# Reading a minibinder's interface with a PqqD family protein

Our starting design is an 89-residue minibinder set against a PqqD family protein from Eubacteriales.

Target: MKIKEGYVLRQVASHWVVLPVGSSCADFNGMLSLNDSGVLLFKALEKGSDRDALADILTAEYDVEREQALADVDEFLDVLVKAGCIAE

Starting design: SNSNKEIVILFKEMLEAYKEEEEVDKEDIKEFLDHLKDLLEKLIKEKKENGDDEDDVSEVPGVTYTNFENMDEETLEEMLEIVKALLNQ

Backbone model:
Amino acid sequence: MKIKEGYVLRQVASHWVVLPVGSSCADFNGMLSLNDSGVLLFKALEKGSDRDALADILTAEYDVEREQALADVDEFLDVLVKAGCIAE
Amino acid sequence: SNSNKEIVILFKEMLEAYKEEEEVDKEDIKEFLDHLKDLLEKLIKEKKENGDDEDDVSEVPGVTYTNFENMDEETLEEMLEIVKALLNQ
């Protein structure tokens, strides 16, 4: 799984948002904003990642059980798919 | 609602950041604003014909997605006014 070409993560005031560039602008239908944990996952997805690798990031950085981290990753990925920024 | 006002503020801030993006030139900015204008006008028309739905924001650990098609008419109209103002500059 990887972030589609033409989406960039930028800090905007007190928020992190995903901005479309190039042809991705025509597909932009909503705002995607991230907190600190979401930024870690998004940056991993910019390089390409998978469900298990994303869960490892959460268990390494936060006091969370792996089963909960996997569930959180699944919800996170579902939102990114709905936003249209994930390449399969 | 108060969450709708926060959405409009974030939308404005996002557009201001987009204008600062180094890979984006003036023509790219215009194309993006034209897309948003067309999208918001379409959605406002749909809300006038079908009425407002409940706001639906996908919020999960790490991420929030605010789909414009789920915003109420008043929020969409505020967003459209921001886009129009930027297009007139």

The binder's first two helices gather around the target's Leu19, Phe28 and Met31. Its second strand makes backbone hydrogen bonds with target Met31 and Ser33, and lays side chains against a hydrophobic patch around Leu32 and Val79.

Every structure and change in binding here is a prediction, and nothing is measured. We compare each variant with the baseline, the best design so far. Swaps are always in the binder, and the residues they touch are the target's.

## The helices and the neighbouring strand

We begin with A17Q/Y18L/E23Y/L39W. Ala17 touches Val12, Tyr18 lies on Leu19 and hydrogen-bonds to the Pro20 backbone, Glu23 grazes Val21, and Leu39 meets Asn29. Computed binding drops sharply. Tyr23 gains a hydrogen bond to Arg10, but Leu18 makes only glancing contact and binder His35 loses its hold on the target. Those losses may outweigh the gain.

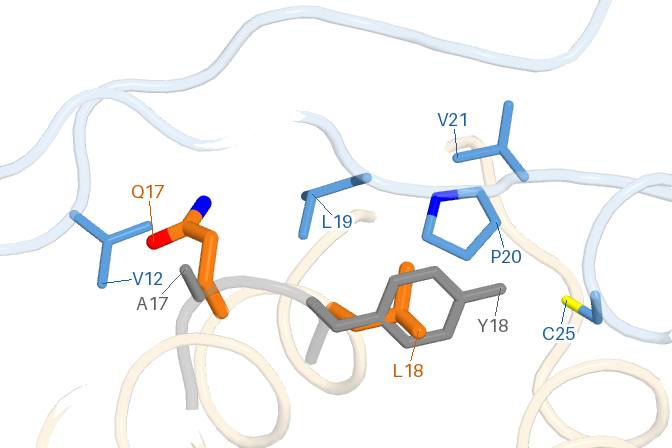
Y18L and A17Q near target Val12, Leu19 and Pro20, with old side chains gray, new ones orange and target residues blue. The close-ups each come from a single predicted structure, whose polar contacts are dashed; the description keeps to bonds found in a majority of the models.

V60G/T66F changes Val60, which rests on Glu75 and Val79, and Thr66, which touches Met31 and pairs with its backbone. Predicted binding is essentially unchanged, and the baseline stays. Gly60 gives up most contact, while Phe66 keeps both links to Met31. Either both swaps are tolerated or they cancel.

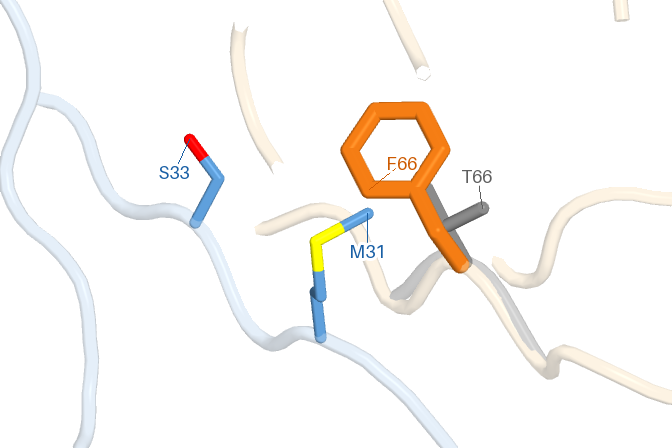
T66F beside target Met31 and Ser33.

In H35W/V63M, His35 starts out bonded to the backbones of Cys25 and Phe28, and Val63 sits among Leu32, Leu34, Phe76, Val79 and Leu80. This variant is expected to be a much weaker binder. Met63 reaches the same residues, but Trp35 only packs, without the hydrogen bonds. Their loss, or a poorer fit by methionine, could be responsible.

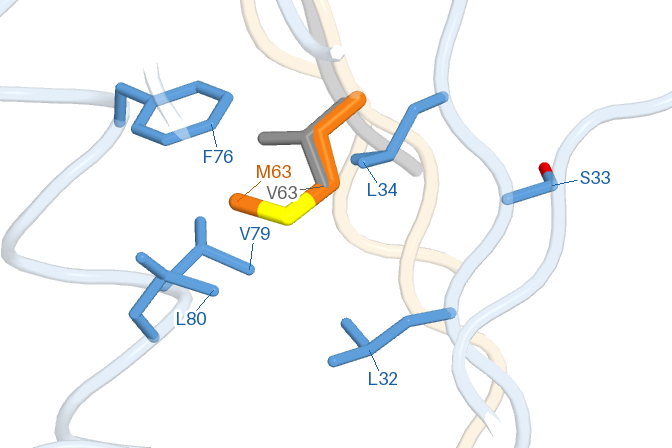
V63M among target Leu32, Leu34, Phe76, Val79 and Leu80.

Next is N2F/M14L/A17V/S58D. Asn2 has no steady partner, Met14 lies on Leu19, Phe28 and Met31, Ala17 touches Val12, and Ser58 skims Val79 and Lys82. The swaps are predicted to boost binding, and all four enter the baseline. Phe2 reaches His15 and Ser33, Leu14 adds target Val17, and Asp58 forms a salt bridge with Lys82. Extra burial and charge pairing plausibly help, though we cannot divide the credit.

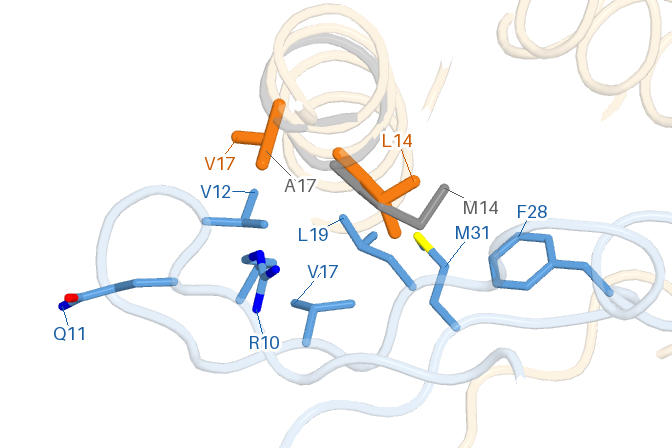
M14L and A17V against target Val12, Val17, Leu19, Phe28 and Met31.

L14F/V17Y/V60R/Y65Q revisits Leu14 in its hydrophobic cluster and binder Val17 on Val12. It also changes Val60, on Glu75 and Val79, and Tyr65, which covers Gly30, Met31, Leu32 and Ala83. By the model, binding is far less likely. The new rings find partners, but Gln65 touches only Leu32 and Val79, and binder Asp58 loses its salt bridge. Arginine's positive charge may be unwelcome near Lys82.

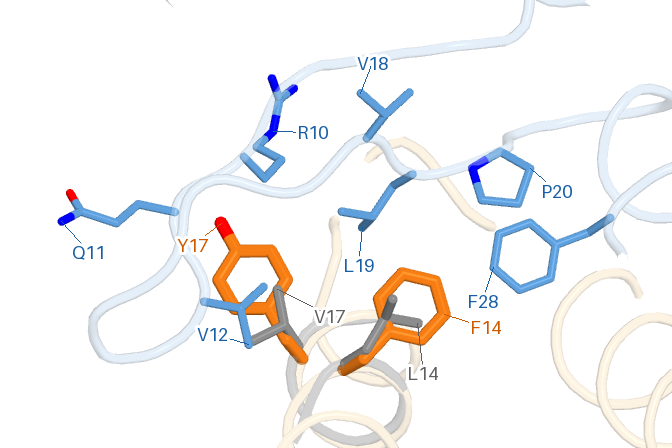
L14F and V17Y near target Arg10, Val12, Leu19 and Phe28.

Now consider L10H/F11L/L14I/T64Q. Leu10, Phe11 and Leu14 all touch Met31, and Thr64 pairs with the Ser33 backbone. The set is predicted to be very harmful. Gln64 preserves the pairing, but His10 and Leu11 leave Met31, and Ile14 loses Phe28. The likely cost is a thinner hydrophobic cover over those two target side chains.

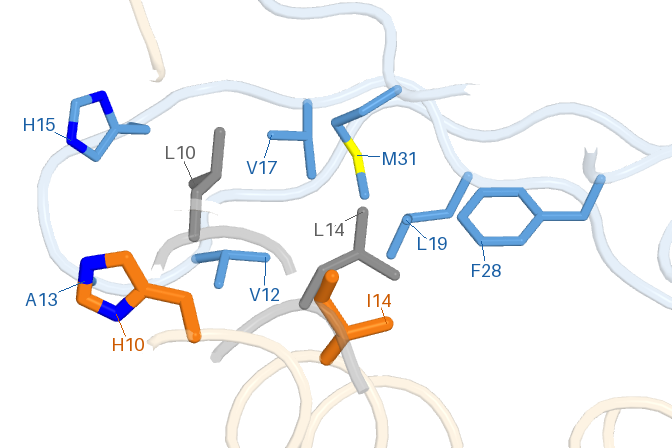
L14I and L10H near target Val12, His15, Leu19, Phe28 and Met31.

## Around target Phe28 and Met31

In E13D/F32Y/G62A/Y65L, Glu13 hardly reaches the target, Phe32 lies on Pro20, Cys25 and Phe28, Gly62 bonds to the Asn35 backbone, and Tyr65 spans Gly30 to Leu32 plus Ala83. Computed binding goes down steeply. Ala62 adds Phe76, but Tyr32 retains only Cys25, and Leu65 leaves Gly30 and Met31. Tyrosine's hydroxyl may suit the largely nonpolar site at position 32 poorly.

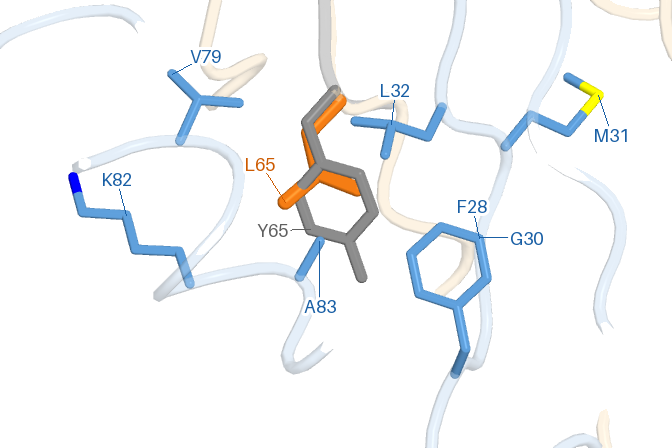
Y65L near target Met31, Leu32, Lys82 and Ala83.

E13G/T66I replaces Glu13, which brushes Val12 and Ala13, and Thr66, on Met31. The result is expected to be a stronger binder, so both swaps join the baseline. Ile66 keeps the same contacts, while binder Val17 gains Arg10 and binder Glu21 gains Leu19. Trading a hydroxyl for hydrocarbon probably suits methionine, although Gly13 could contribute by letting its helix settle.

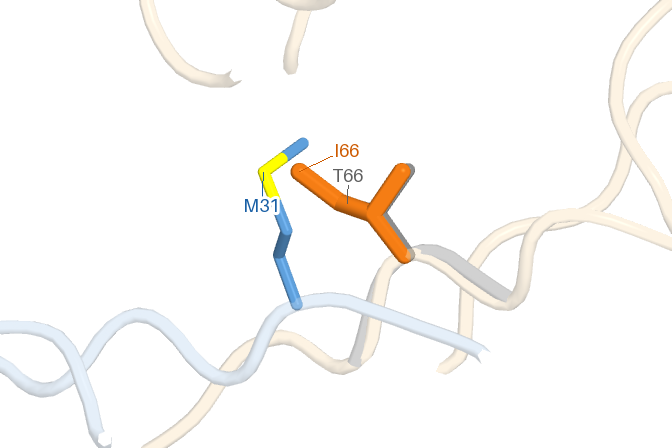
T66I against target Met31.

V24L/Y65R changes Val24, which has no regular contact, and Tyr65, now also touching Val79. Binding is predicted to diminish. Leu24 finds Val21, and Arg65 trades Gly30 and Met31 for Lys82, while binder Glu21 loses packing on Arg10 and Leu19. Either swap could be the cause.

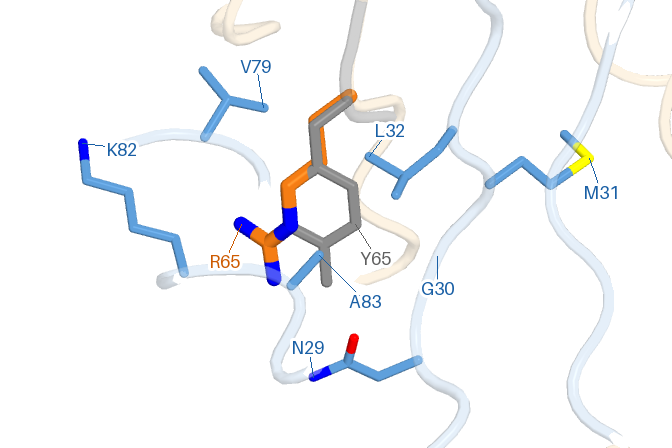
Y65R near target Leu32, Val79, Lys82 and Ala83.

Y18A/Y65R pairs the same swap at Tyr65 with one at Tyr18, which now rests on Cys25. The model makes this variant less likely to bind. Arg65 hydrogen-bonds to the Lys82 backbone, and Ala18 touches Leu19 instead of Cys25. Losing the ring at 18 may matter, but arginine remains a suspect.

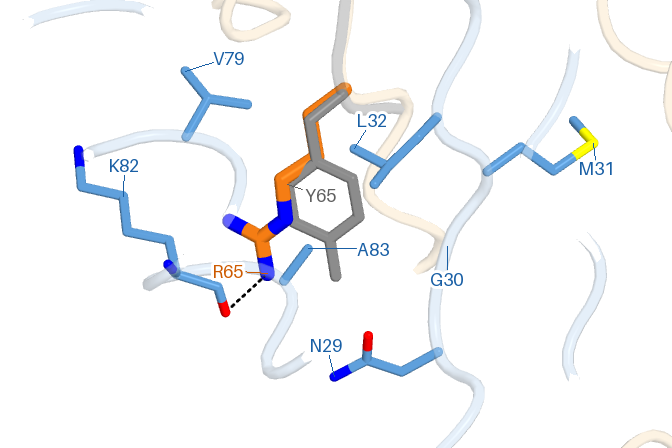
Y65R beside target Met31, Leu32 and Lys82.

Next comes I7L/Y18N/D58E/F68I. Ile7 grazes Met31, Tyr18 meets Cys25, and Asp58 pairs with Lys82. Phe68 covers Phe28 through Met31 and bonds to the Asn29 backbone. Predicted binding falls a long way. Asn18 adds hydrogen bonds, but Ile68 keeps only Asn29, and Glu58 approaches the like-charged Asp78. Binder Phe11 and Leu14 also leave Met31, suggesting a loosened hydrophobic core.

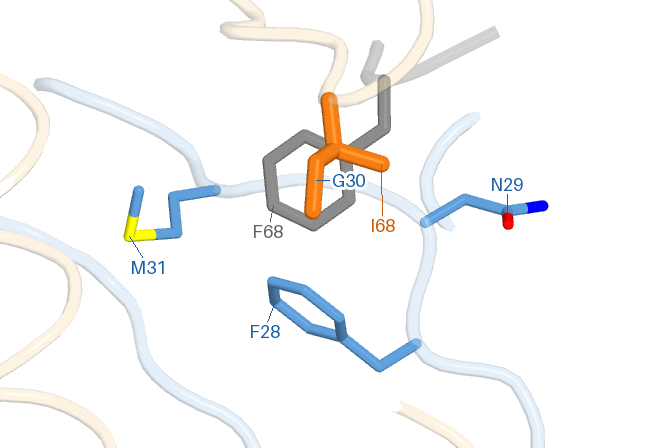
F68I beside target Phe28, Asn29, Gly30 and Met31.

E21Y/L39V/V63G/F68K alters Glu21, salt-bridged to Arg10, Leu39 on Asn29, Val63 in its hydrophobic pocket, and Phe68 over Phe28 through Met31. We expect a far weaker binder. Tyr21 cannot pair charges, Val39 loses contact, Gly63 empties the pocket, and Lys68 leaves Gly30 and Met31. A new hydrogen bond from Lys68 to Asn29 apparently cannot compensate.

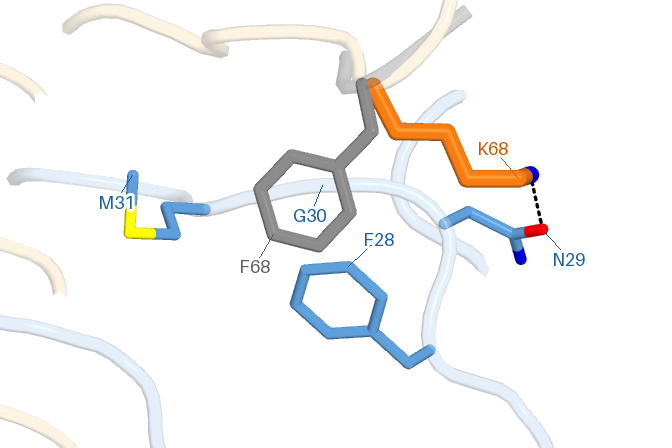
F68K near target Phe28, Asn29 and Met31.

## The second strand and its flanking loops

In F2Y/D58E/G62K/F68L, Phe2 starts on His15 and Ser33, Asp58 on Lys82, Gly62 on the Asn35 backbone, and Phe68 on Phe28 through Met31. Computed binding goes down. Tyr2 adds hydrogen bonds, and Lys62 bonds to Ser37 and forms a salt bridge with Asp72, yet Leu68 holds only Asn29. Exposed polar contacts must compete with water, so they may not repay the lost ring.

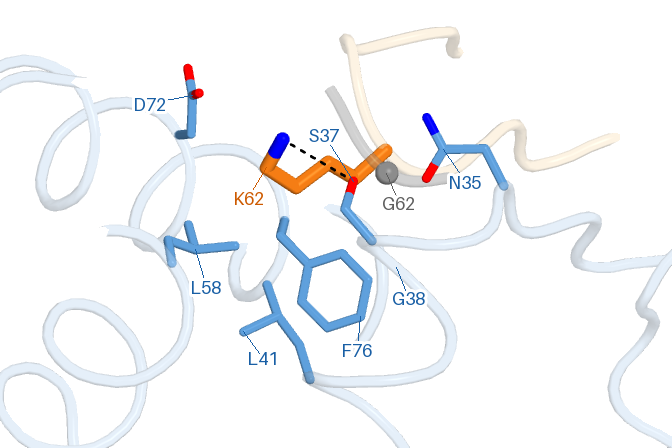
G62K near target Asn35, Ser37, Asp72 and Phe76.

V63Y/F68A changes just Val63, in its five-residue pocket, and Phe68, across Phe28 through Met31. The pair is predicted to diminish binding greatly. Tyr63 loses Leu34 and Leu80, and Ala68 keeps only its backbone bond. Tyrosine seems too bulky to sit deeply, and alanine too small to cover the loop.

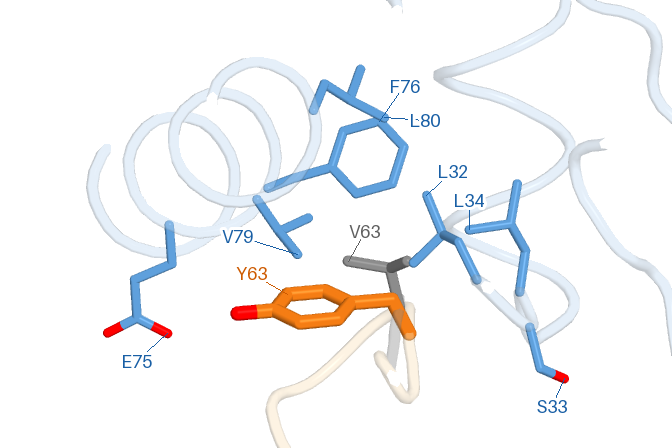
V63Y near target Leu32, Leu34, Phe76, Val79 and Leu80.

F2T/G62H/T64H/Y65V involves Phe2 on His15 and Ser33, the backbone pairings of Gly62 and Thr64, and Tyr65's broad contact around Leu32. This variant is much less likely to bind, by the model. His62 bonds to Ser37 and Asp72, but Thr2 detaches and Val65 gives up Gly30, Met31 and Ala83. Binder Val63 also loses Leu80, hinting that the strand has shifted.

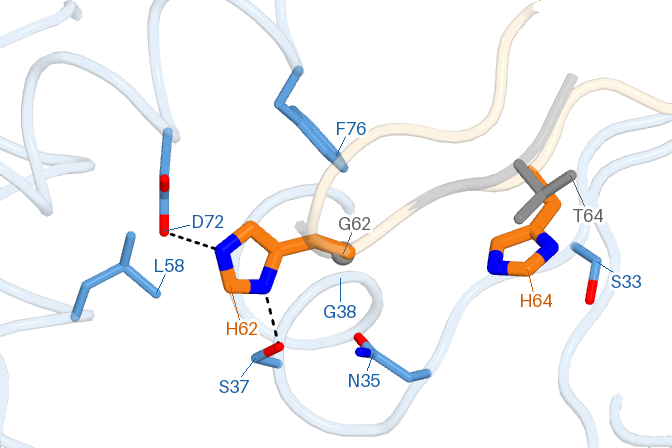
G62H and T64H near target Ser33, Asn35, Ser37 and Asp72.

G13N/F32Y/G62S/Y65D changes Gly13, grazing Val12, Phe32 on Pro20, Cys25 and Phe28, Gly62 at Asn35, and Tyr65 around Leu32. The predicted harm is large. Ser62 bonds to Ser37, but Tyr32 again loses Pro20, and Asp65 touches only Leu32 and Val79. Setting a carboxylate against those nonpolar side chains is probably costly.

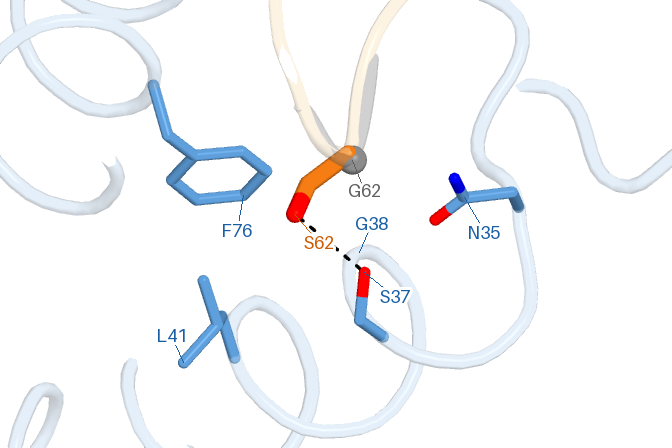
G62S near target Asn35, Ser37 and Phe76.

Y65R/M71L returns to Tyr65, on Gly30 through Leu32, Val79 and Ala83, alongside Met71, which has no steady target contact. The pair is predicted to be harmless but no help, so the baseline stands. Arg65 bonds to the Lys82 backbone, binder Asp58 loses its salt bridge, and Leu71 stays clear. Arginine thus looks tolerable, which points toward V24L and Y18A in the earlier declines.

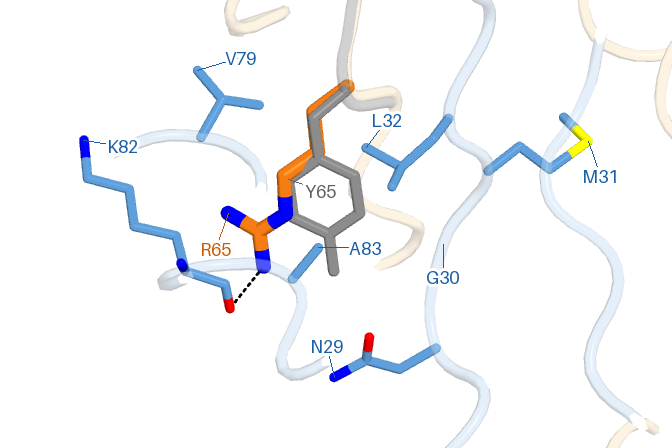
Y65R near target Leu32, Val79, Lys82 and Ala83.

## What this target wants

The best design carries N2F/E13G/M14L/A17V/S58D/T66I and is expected to be a much stronger binder than the start, with a confidently predicted interface.

Final design: SFSNKEIVILFKGLLEVYKEEEEVDKEDIKEFLDHLKDLLEKLIKEKKENGDDEDDVDEVPGVTYINFENMDEETLEEMLEIVKALLNQ

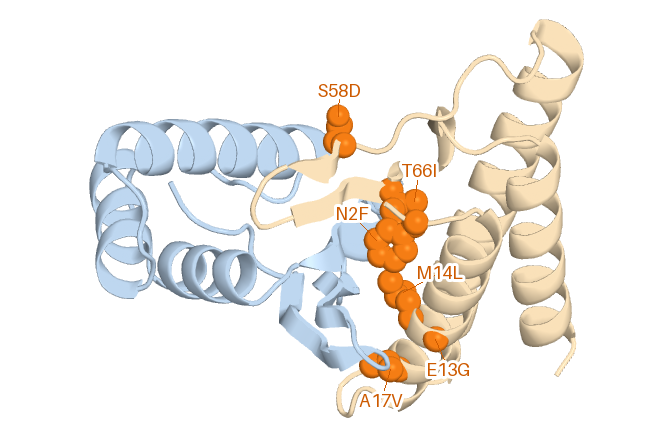
The final complex, with the target pale blue, the binder pale orange and side chains that differ from the start as orange spheres.

The predictions favor hydrophobic cover over target Phe28 and Met31, supplied by binder Leu10, Phe11, Leu14, Phe32, Leu36, Ile66 and Phe68. They favor backbone pairing at binder positions 62, 64, 66 and 68, and a compact valine at 63 for the pocket by target Leu34 and Leu80. Binder position 65 seems to suit a long side chain, tyrosine or arginine.

Around the rim, the favored binder has rings at 2 and 18, His35 bonded to the target's backbone, and Glu21 and Asp58 facing target Arg10 and Lys82.

The predictions discourage replacing binder Phe68, resizing Val63, adding a hydroxyl to Phe32, or shortening position 65. Side chains at 62 gain contacts, yet appear only in variants predicted to be weaker. Because swaps always come in groups, these preferences are inferences, but they suggest preserving the hydrophobic fit before adding polar contacts.